Researcher: The target is a bacterial arsenate reductase: MRRFHILFLCTHNSSRSILAEAIASTHPSQMFIAHSAGSSPGMAVNPFAAELAMEMGYPASKLRSKSWDEFEKTDSPKMDFIITVCDSAAGEICPVWPGNPITAHWGFPDPSQVTGSDEIKRQAFREVMMGIRLRMDLLASLPLGKLDSMSMQQELKKLAQPSI

The starting design is this minibinder: MSQLEQLRELRRRLQRVGGNRWEFDKITVEAAILVFEIAGDDDEELFAVALNLFFAFMFGKLTQEDLARGIERAIRLLKEKIRRERRQ

Predicted starting complex, target first:
Amino acid sequence: MRRFHILFLCTHNSSRSILAEAIASTHPSQMFIAHSAGSSPGMAVNPFAAELAMEMGYPASKLRSKSWDEFEKTDSPKMDFIITVCDSAAGEICPVWPGNPITAHWGFPDPSQVTGSDEIKRQAFREVMMGIRLRMDLLASLPLGKLDSMSMQQELKKLAQPSI
Amino acid sequence: MSQLEQLRELRRRLQRVGGNRWEFDKITVEAAILVFEIAGDDDEELFAVALNLFFAFMFGKLTQEDLARGIERAIRLLKEKIRRERRQ
């Protein structure tokens, strides 16, 4: 039984992709080895993202903004899934990722742009967290080991057409 | 509550969803997870329904009509599965 590598991308890797890494890493299914990265890192992790991640039990020592260049190297883990979590990253030219991962775009509003009290800001981060958690719950419900087969590729081709 | 009644409740919730995006997303995720559970390892038709909901939600355009059709198909297939098991 193997676990699945999932890479969450956002431009700065400070907020939404940090939350996604924490949610997937602490998911009760234990199905995922999660990472996050950005095209233009260099900003500190947002303190509200860090607060929520630590509330989930994710170690503060693992919270850092990183370049997606770390995941292009030949000795890097190959990703099973790559998920863009912000709209700004969707327009960027992505590297060719080793391992031919399944890609998706889960656009969420930027909670770091919310103004107001700390509680208003925390609520904005919680709403993003809830959207990510719903999607992780669904992904974890799949028998993903069976989806590596020829059957999965055939089912993905069928999903390019409307259901009856 | 039985799995069949759980699917029927999701159908009722969808009929009442009224454009609420969070409720629509929750119904979708709950429906897909439930259908994966019903399918288990051995029901390819139910598995395909769940996978279709999964990929339409995650990667595509899932309309309220599409979700309603997916839930109805799951109900029909579960009724057929129950009838087959009673005949054995």

Modeller: All structures and outcomes here come from comparing computed models, not from measurements.

Researcher: What does F59N, in the binder's third helix, do?

Modeller: Predicted binding is about the same, so the starting design stays. F59 rests against target A104, whereas the smaller, polar asparagine only grazes target T103 and A104. The binder shifts, losing contacts with target L134 and P143 but gaining a hydrogen bond from its F57 backbone to target R135, which may compensate.

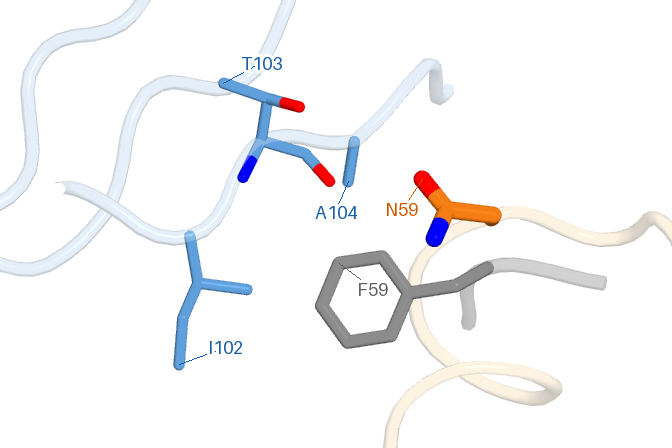
F59N beside target I102, T103 and A104, with the old side chain gray, the new one orange and target residues blue. Each close-up shows one of several predicted models, with close polar atoms joined by dashes; the description keeps to bonds found in a majority of the models.

Researcher: And V29E, in the second helix?

Modeller: It is predicted to bind much more weakly and is dropped. V29 lies against target L134 and L138. With glutamate the model finds no reliable placement for the binder, so the new contacts are unknown, but burying a charge between leucines is probably costly.

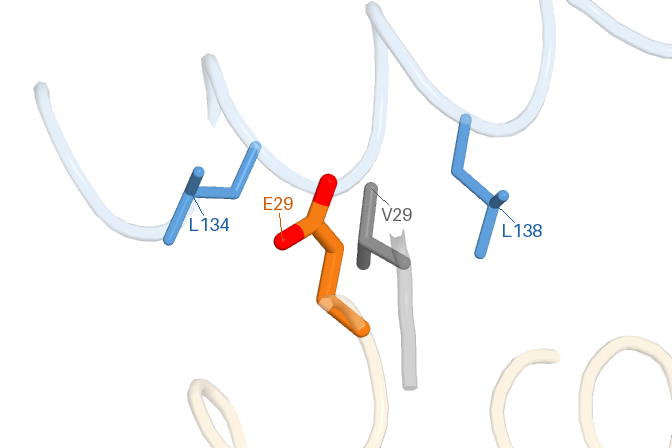
V29E with target L134 and L138.

Researcher: What about W22Y, earlier in that helix?

Modeller: This variant is predicted to bind more tightly and becomes the best design so far. Tyrosine keeps tryptophan's contacts with target M130 and L134, while binder F55 gains target M152 and binder F59 gains target L156. The smaller ring may let the third helix settle better.

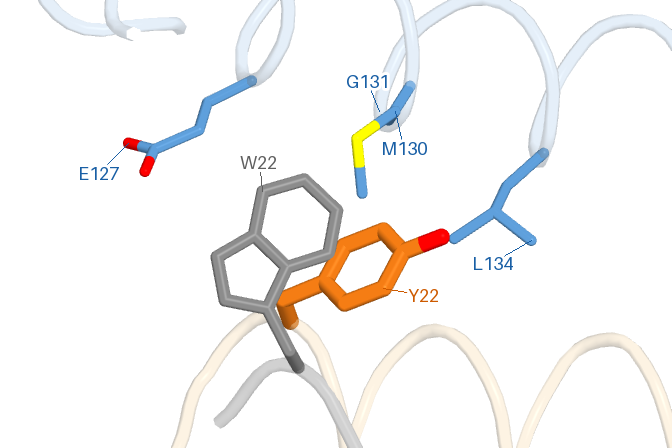
W22Y with target E127, M130, G131 and L134.

Researcher: With Y22 in place, how does A56Q/F59L/R73N fare?

Modeller: Weaker binding is predicted, so it is set aside. F59 reaches target F81, I102, A104 and L156, but leucine only brushes L156, and binder M58 loses target R135 and L138. Glutamine gives up A56's faint touch on target L159, and position 73, in the fourth helix, stays off the interface. The lost packing may matter, but no single change can be blamed.

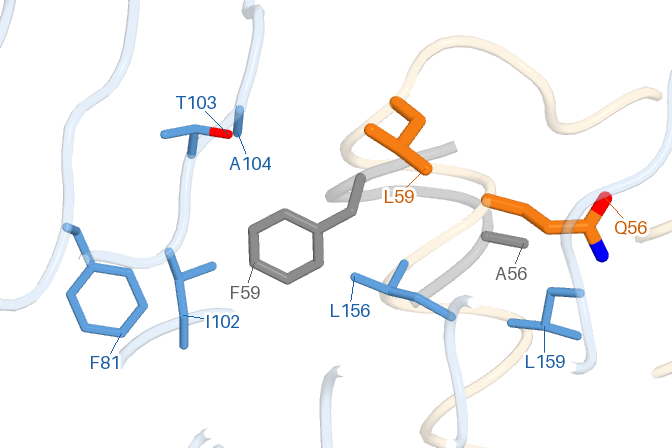
F59L and A56Q with target F81, I102, T103, A104, L156 and L159.

Researcher: What happens with A48E, in the third helix?

Modeller: Predicted binding hardly moves, and the change is not kept. Neither alanine nor glutamate makes a lasting contact with the target, which probably explains why a charge is tolerated here.

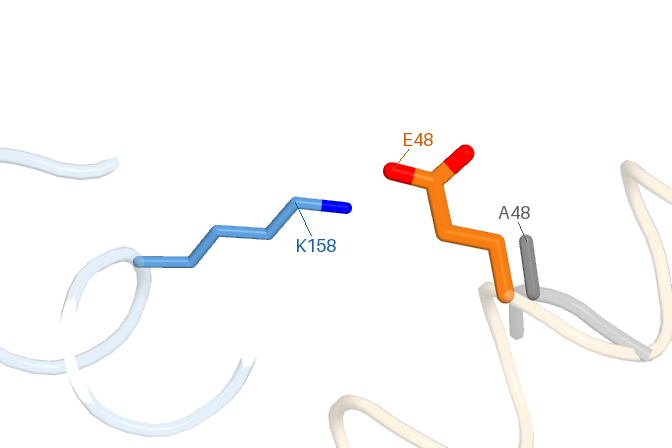
A48E with target K158.

Researcher: How about Y22W/N52M/F59L?

Modeller: The combination is predicted to bind much more weakly and is discarded. Tryptophan holds target M130 but not L134, methionine loses N52's light touch on target L159, and leucine trades F59's hydrophobic cluster for target A160. Binder M58 again loses target R135 and L138, and binder R21 approaches R135, bringing positive charges together. Each could contribute.

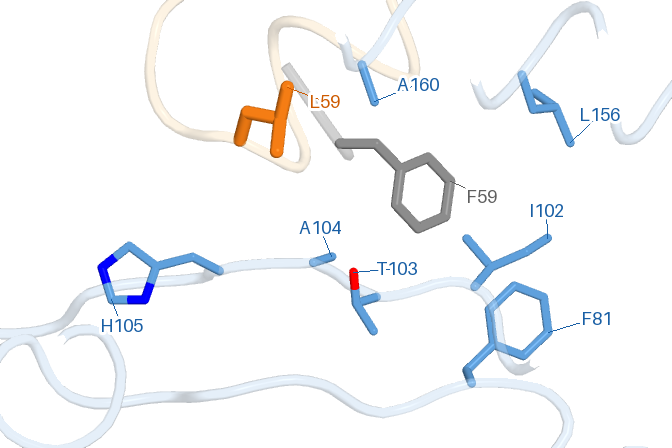
F59L with target F81, I102, T103, A104, H105, L156 and A160.

Researcher: What does K26L/F55D/R73Y give?

Modeller: It is predicted to bind more weakly, so the W22Y design stays. Binder F55 spans target M152, E155, L156 and L159, while aspartate keeps only L156 and plausibly suits this mostly oily patch poorly. Leucine exchanges K26's contact with target L134 for a faint one with L138, and Y73 stays clear. The second helix slides from target M130 and L134 toward L142, though which change drives this is unclear.

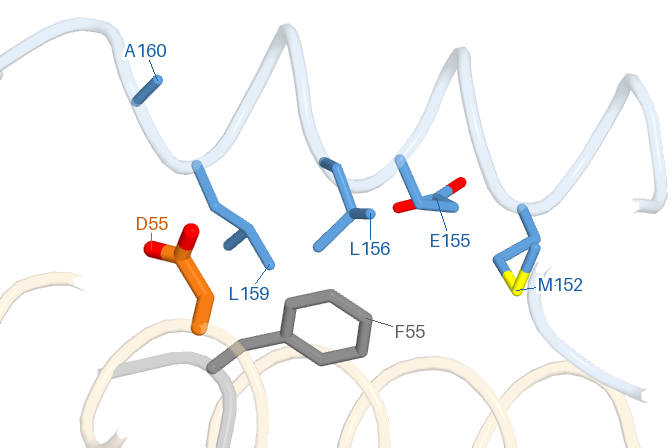
F55D with target M152, E155, L156, L159 and A160.

Researcher: And F54L, in the third helix?

Modeller: Predicted binding is much weaker, and F54 stays. Its ring covers target L138, L139 and L142. Leucine misses L139, and binder I33 loses target L138 too. Being hydrophobic is apparently not enough here, as the site seems to need the ring's reach.

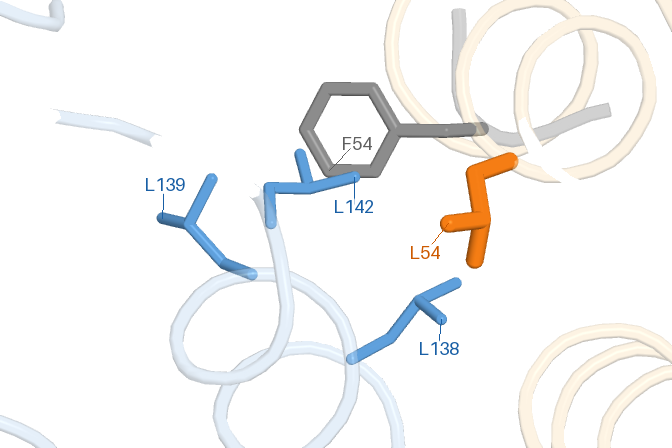
F54L with target L138, L139 and L142.

Researcher: What is the result of K26H/A56I/R69S?

Modeller: This variant is predicted to bind more weakly and is not carried forward. Histidine touches target L134 as lysine does, isoleucine loses A56's slight contact with target L159, and position 69, in the fourth helix, has no stable partner either way. Binder Y22 loses target L134 and binder F55 loses target M152, so the cost may be indirect.

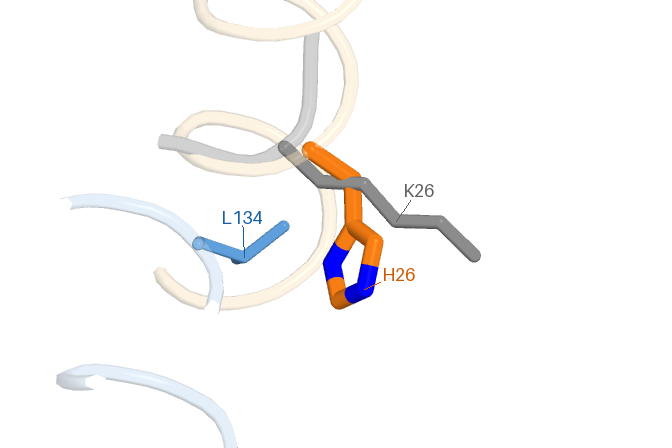
K26H with target L134.

Researcher: How does Y22F/L51A/D66Q compare?

Modeller: The prediction is weaker binding, so it is left behind. Phenylalanine, lacking tyrosine's hydroxyl, keeps target L134 but loses M130. Position 51 swaps light contacts with target L142 and L147 for one with L156, and position 66 stays off the target. The binder shifts, pulling its K26 and V29 from target L134. With these changes combined, the hydroxyl's own role is unresolved.

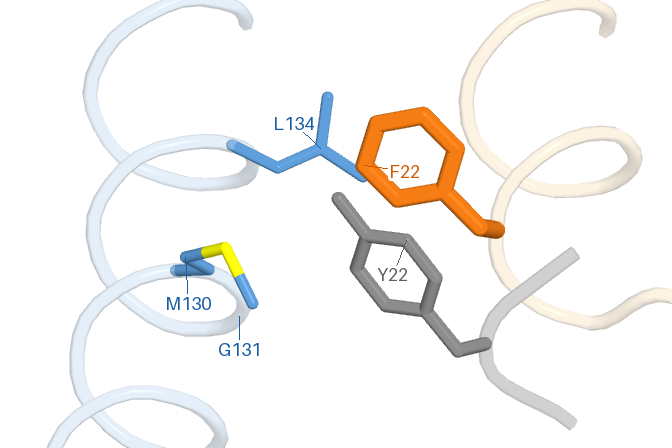
Y22F with target M130, G131 and L134.

Researcher: What about D25T, in the second helix?

Modeller: It is predicted to bind more weakly, and D25 is retained. The aspartate forms a salt bridge with target R135, which neutral threonine cannot do. Threonine leans on target L138 instead, and the helix slips from target M130 and L134 toward L142. The charge pair may help hold the helix in register.

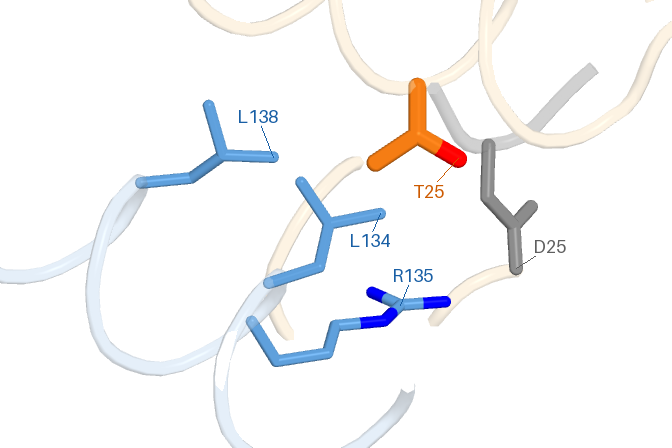
D25T with target L134, R135 and L138.

Researcher: And R69N?

Modeller: Binding is expected to be essentially unchanged, so the best design so far stands. Neither side chain engages the target consistently. Binder F55 loses target M152, apparently at little cost.

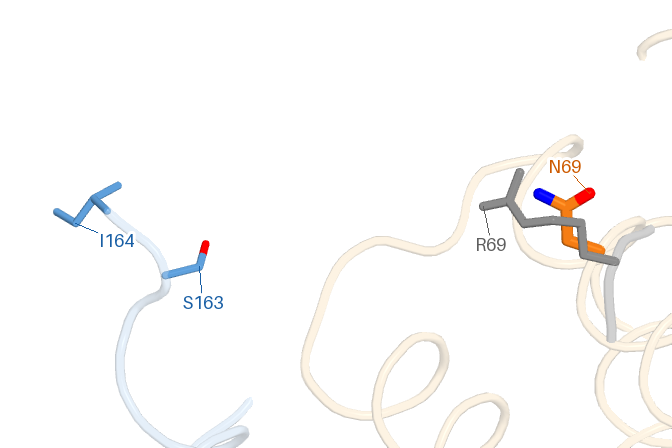
R69N with target S163 and I164.

Researcher: What does Y22T do?

Modeller: Much weaker binding is predicted, so tyrosine stays. Its ring lies across target M130 and L134, whereas threonine makes no persistent contact. A short side chain probably cannot bridge the gap.

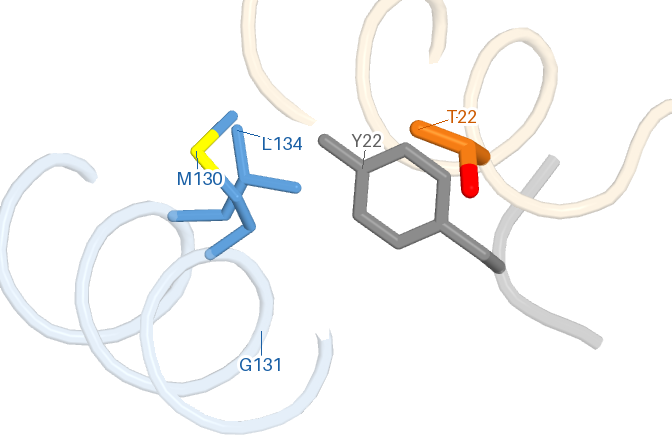
Y22T with target M130, G131 and L134.

Researcher: How does F54Y fare?

Modeller: It is predicted to bind more weakly and is dropped. Tyrosine still meets target L138, L139 and L142, but its hydroxyl may be awkward among leucines. The bridge from binder D25 to target R135 breaks, and binder R21 nears that same positive residue. New hydrogen bonds to target R135 and the backbone of target G107 seem not to compensate.

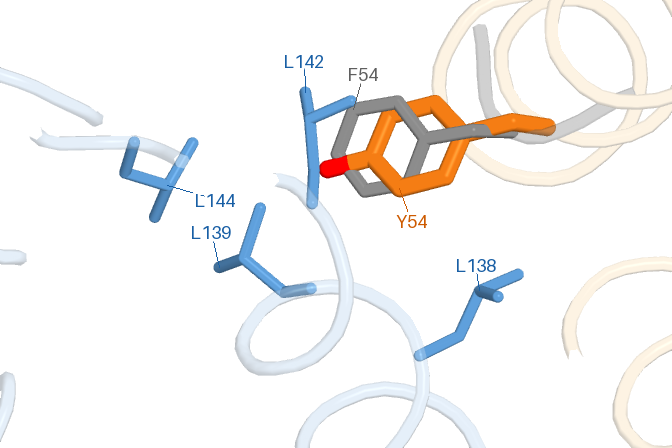
F54Y with target L138, L139, L142 and L144.

Researcher: What comes of Y22L/F59N/R69E?

Modeller: This one is predicted to bind much more weakly and is not kept. Leucine only skims target M130 and L134, asparagine replaces F59's packing with light contact at target A104 and H105, and E69 stays away. Binder I33 and M58 both lose target L138. Since F59N alone is neutral in the starting design, losing the ring at 22 is a plausible cause, though not an isolated one.

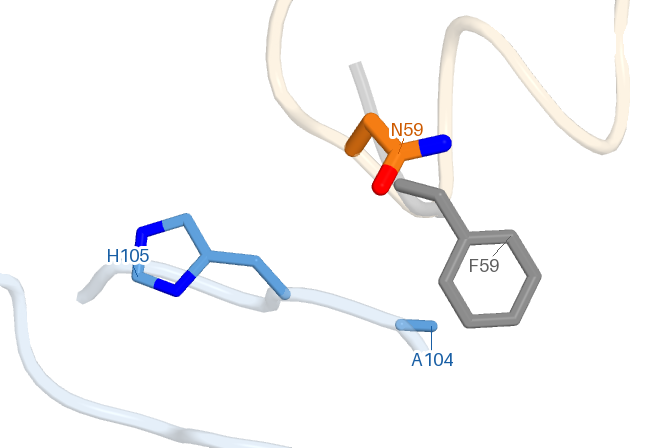
F59N near target A104 and H105, with the old binder laid onto the new pose.

Researcher: And D25G/A56E/M58Y?

Modeller: Predicted binding is far weaker, so the W22Y design remains. No trustworthy arrangement emerges, leaving only the old contacts to reason from. Glycine removes the salt bridge to target R135 and tends to destabilize helices, while glutamate puts a charge near target L159. Tyrosine may be too rigid to replace M58, which nestles among target W106, R135, L138 and L139 and makes a backbone hydrogen bond to W106.

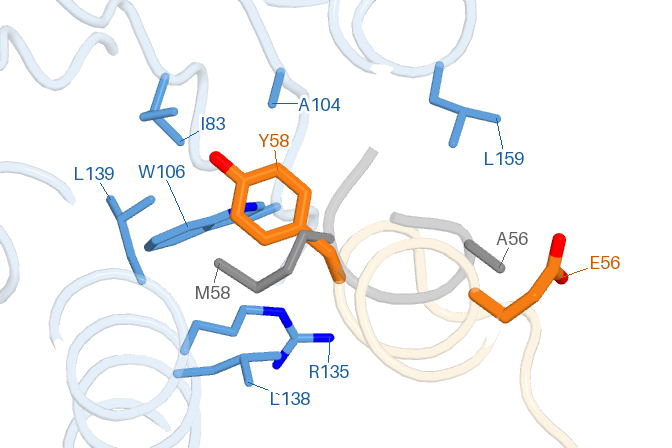
M58Y and A56E with target I83, A104, W106, R135, L138, L139 and L159.

Researcher: What does A32I/N52W/F59N do?

Modeller: It is predicted to bind more tightly and becomes the best design so far. Isoleucine, in the second helix, offers target L138 more hydrophobic surface than alanine, and tryptophan rests against target L159, which N52 only brushes. N59 gives up the ring's packing and lightly touches target T103, A104 and H105. Binder M58 gains target A104 and a backbone-to-backbone hydrogen bond with target H105, while binder F55 loses target E155 and L159. Better coverage of the leucines and the new bond may outweigh the losses, but the credit belongs to the changes together.

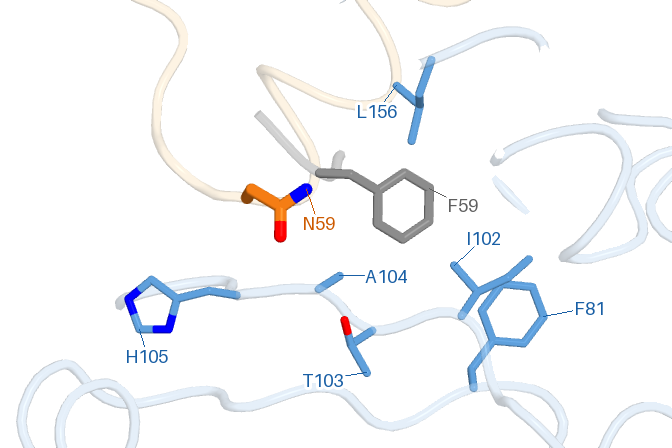
F59N with target F81, I102, T103, A104, H105 and L156.

Researcher: Which design is best overall?

Modeller: That one, carrying W22Y/A32I/N52W/F59N. It is predicted to bind much more tightly than the starting design, and its modelled interface is confident. Its sequence is: MSQLEQLRELRRRLQRVGGNRYEFDKITVEAIILVFEIAGDDDEELFAVALWLFFAFMNGKLTQEDLARGIERAIRLLKEKIRRERRQ

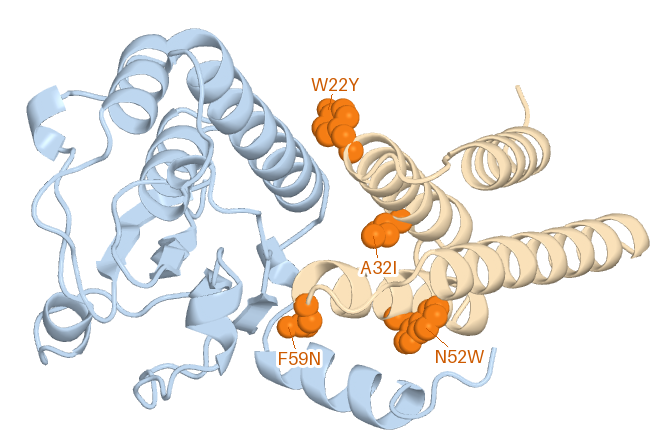
The whole final complex, with the target pale blue, the binder pale orange and side chains that differ from the start as orange spheres.

Researcher: What does this target want from a binder?

Modeller: The predictions favor broad hydrophobic coverage of the target helix running from M130 to L142. On the binder's second helix, that means an aromatic ring at 22, with tyrosine preferred, nonpolar side chains at 29, 32, 33 and 36, and aspartate at 25 to pair with target R135. On the third helix, they favor phenylalanine at 54, against target L138, L139 and L142. The best design also has F55 against target I102, M152 and L156, W52 against target L159, and a flexible M58 whose backbone bonds to target H105, though none of these is tested alone. Position 59 can take asparagine, and the changes tried singly at 48 and 69 matter little.

The predictions disfavor a short side chain at 22, a smaller or more polar one at 54, and losing the salt bridge at 25. They also argue against charge on the hydrophobic face, most clearly at 29 and more tentatively at 55.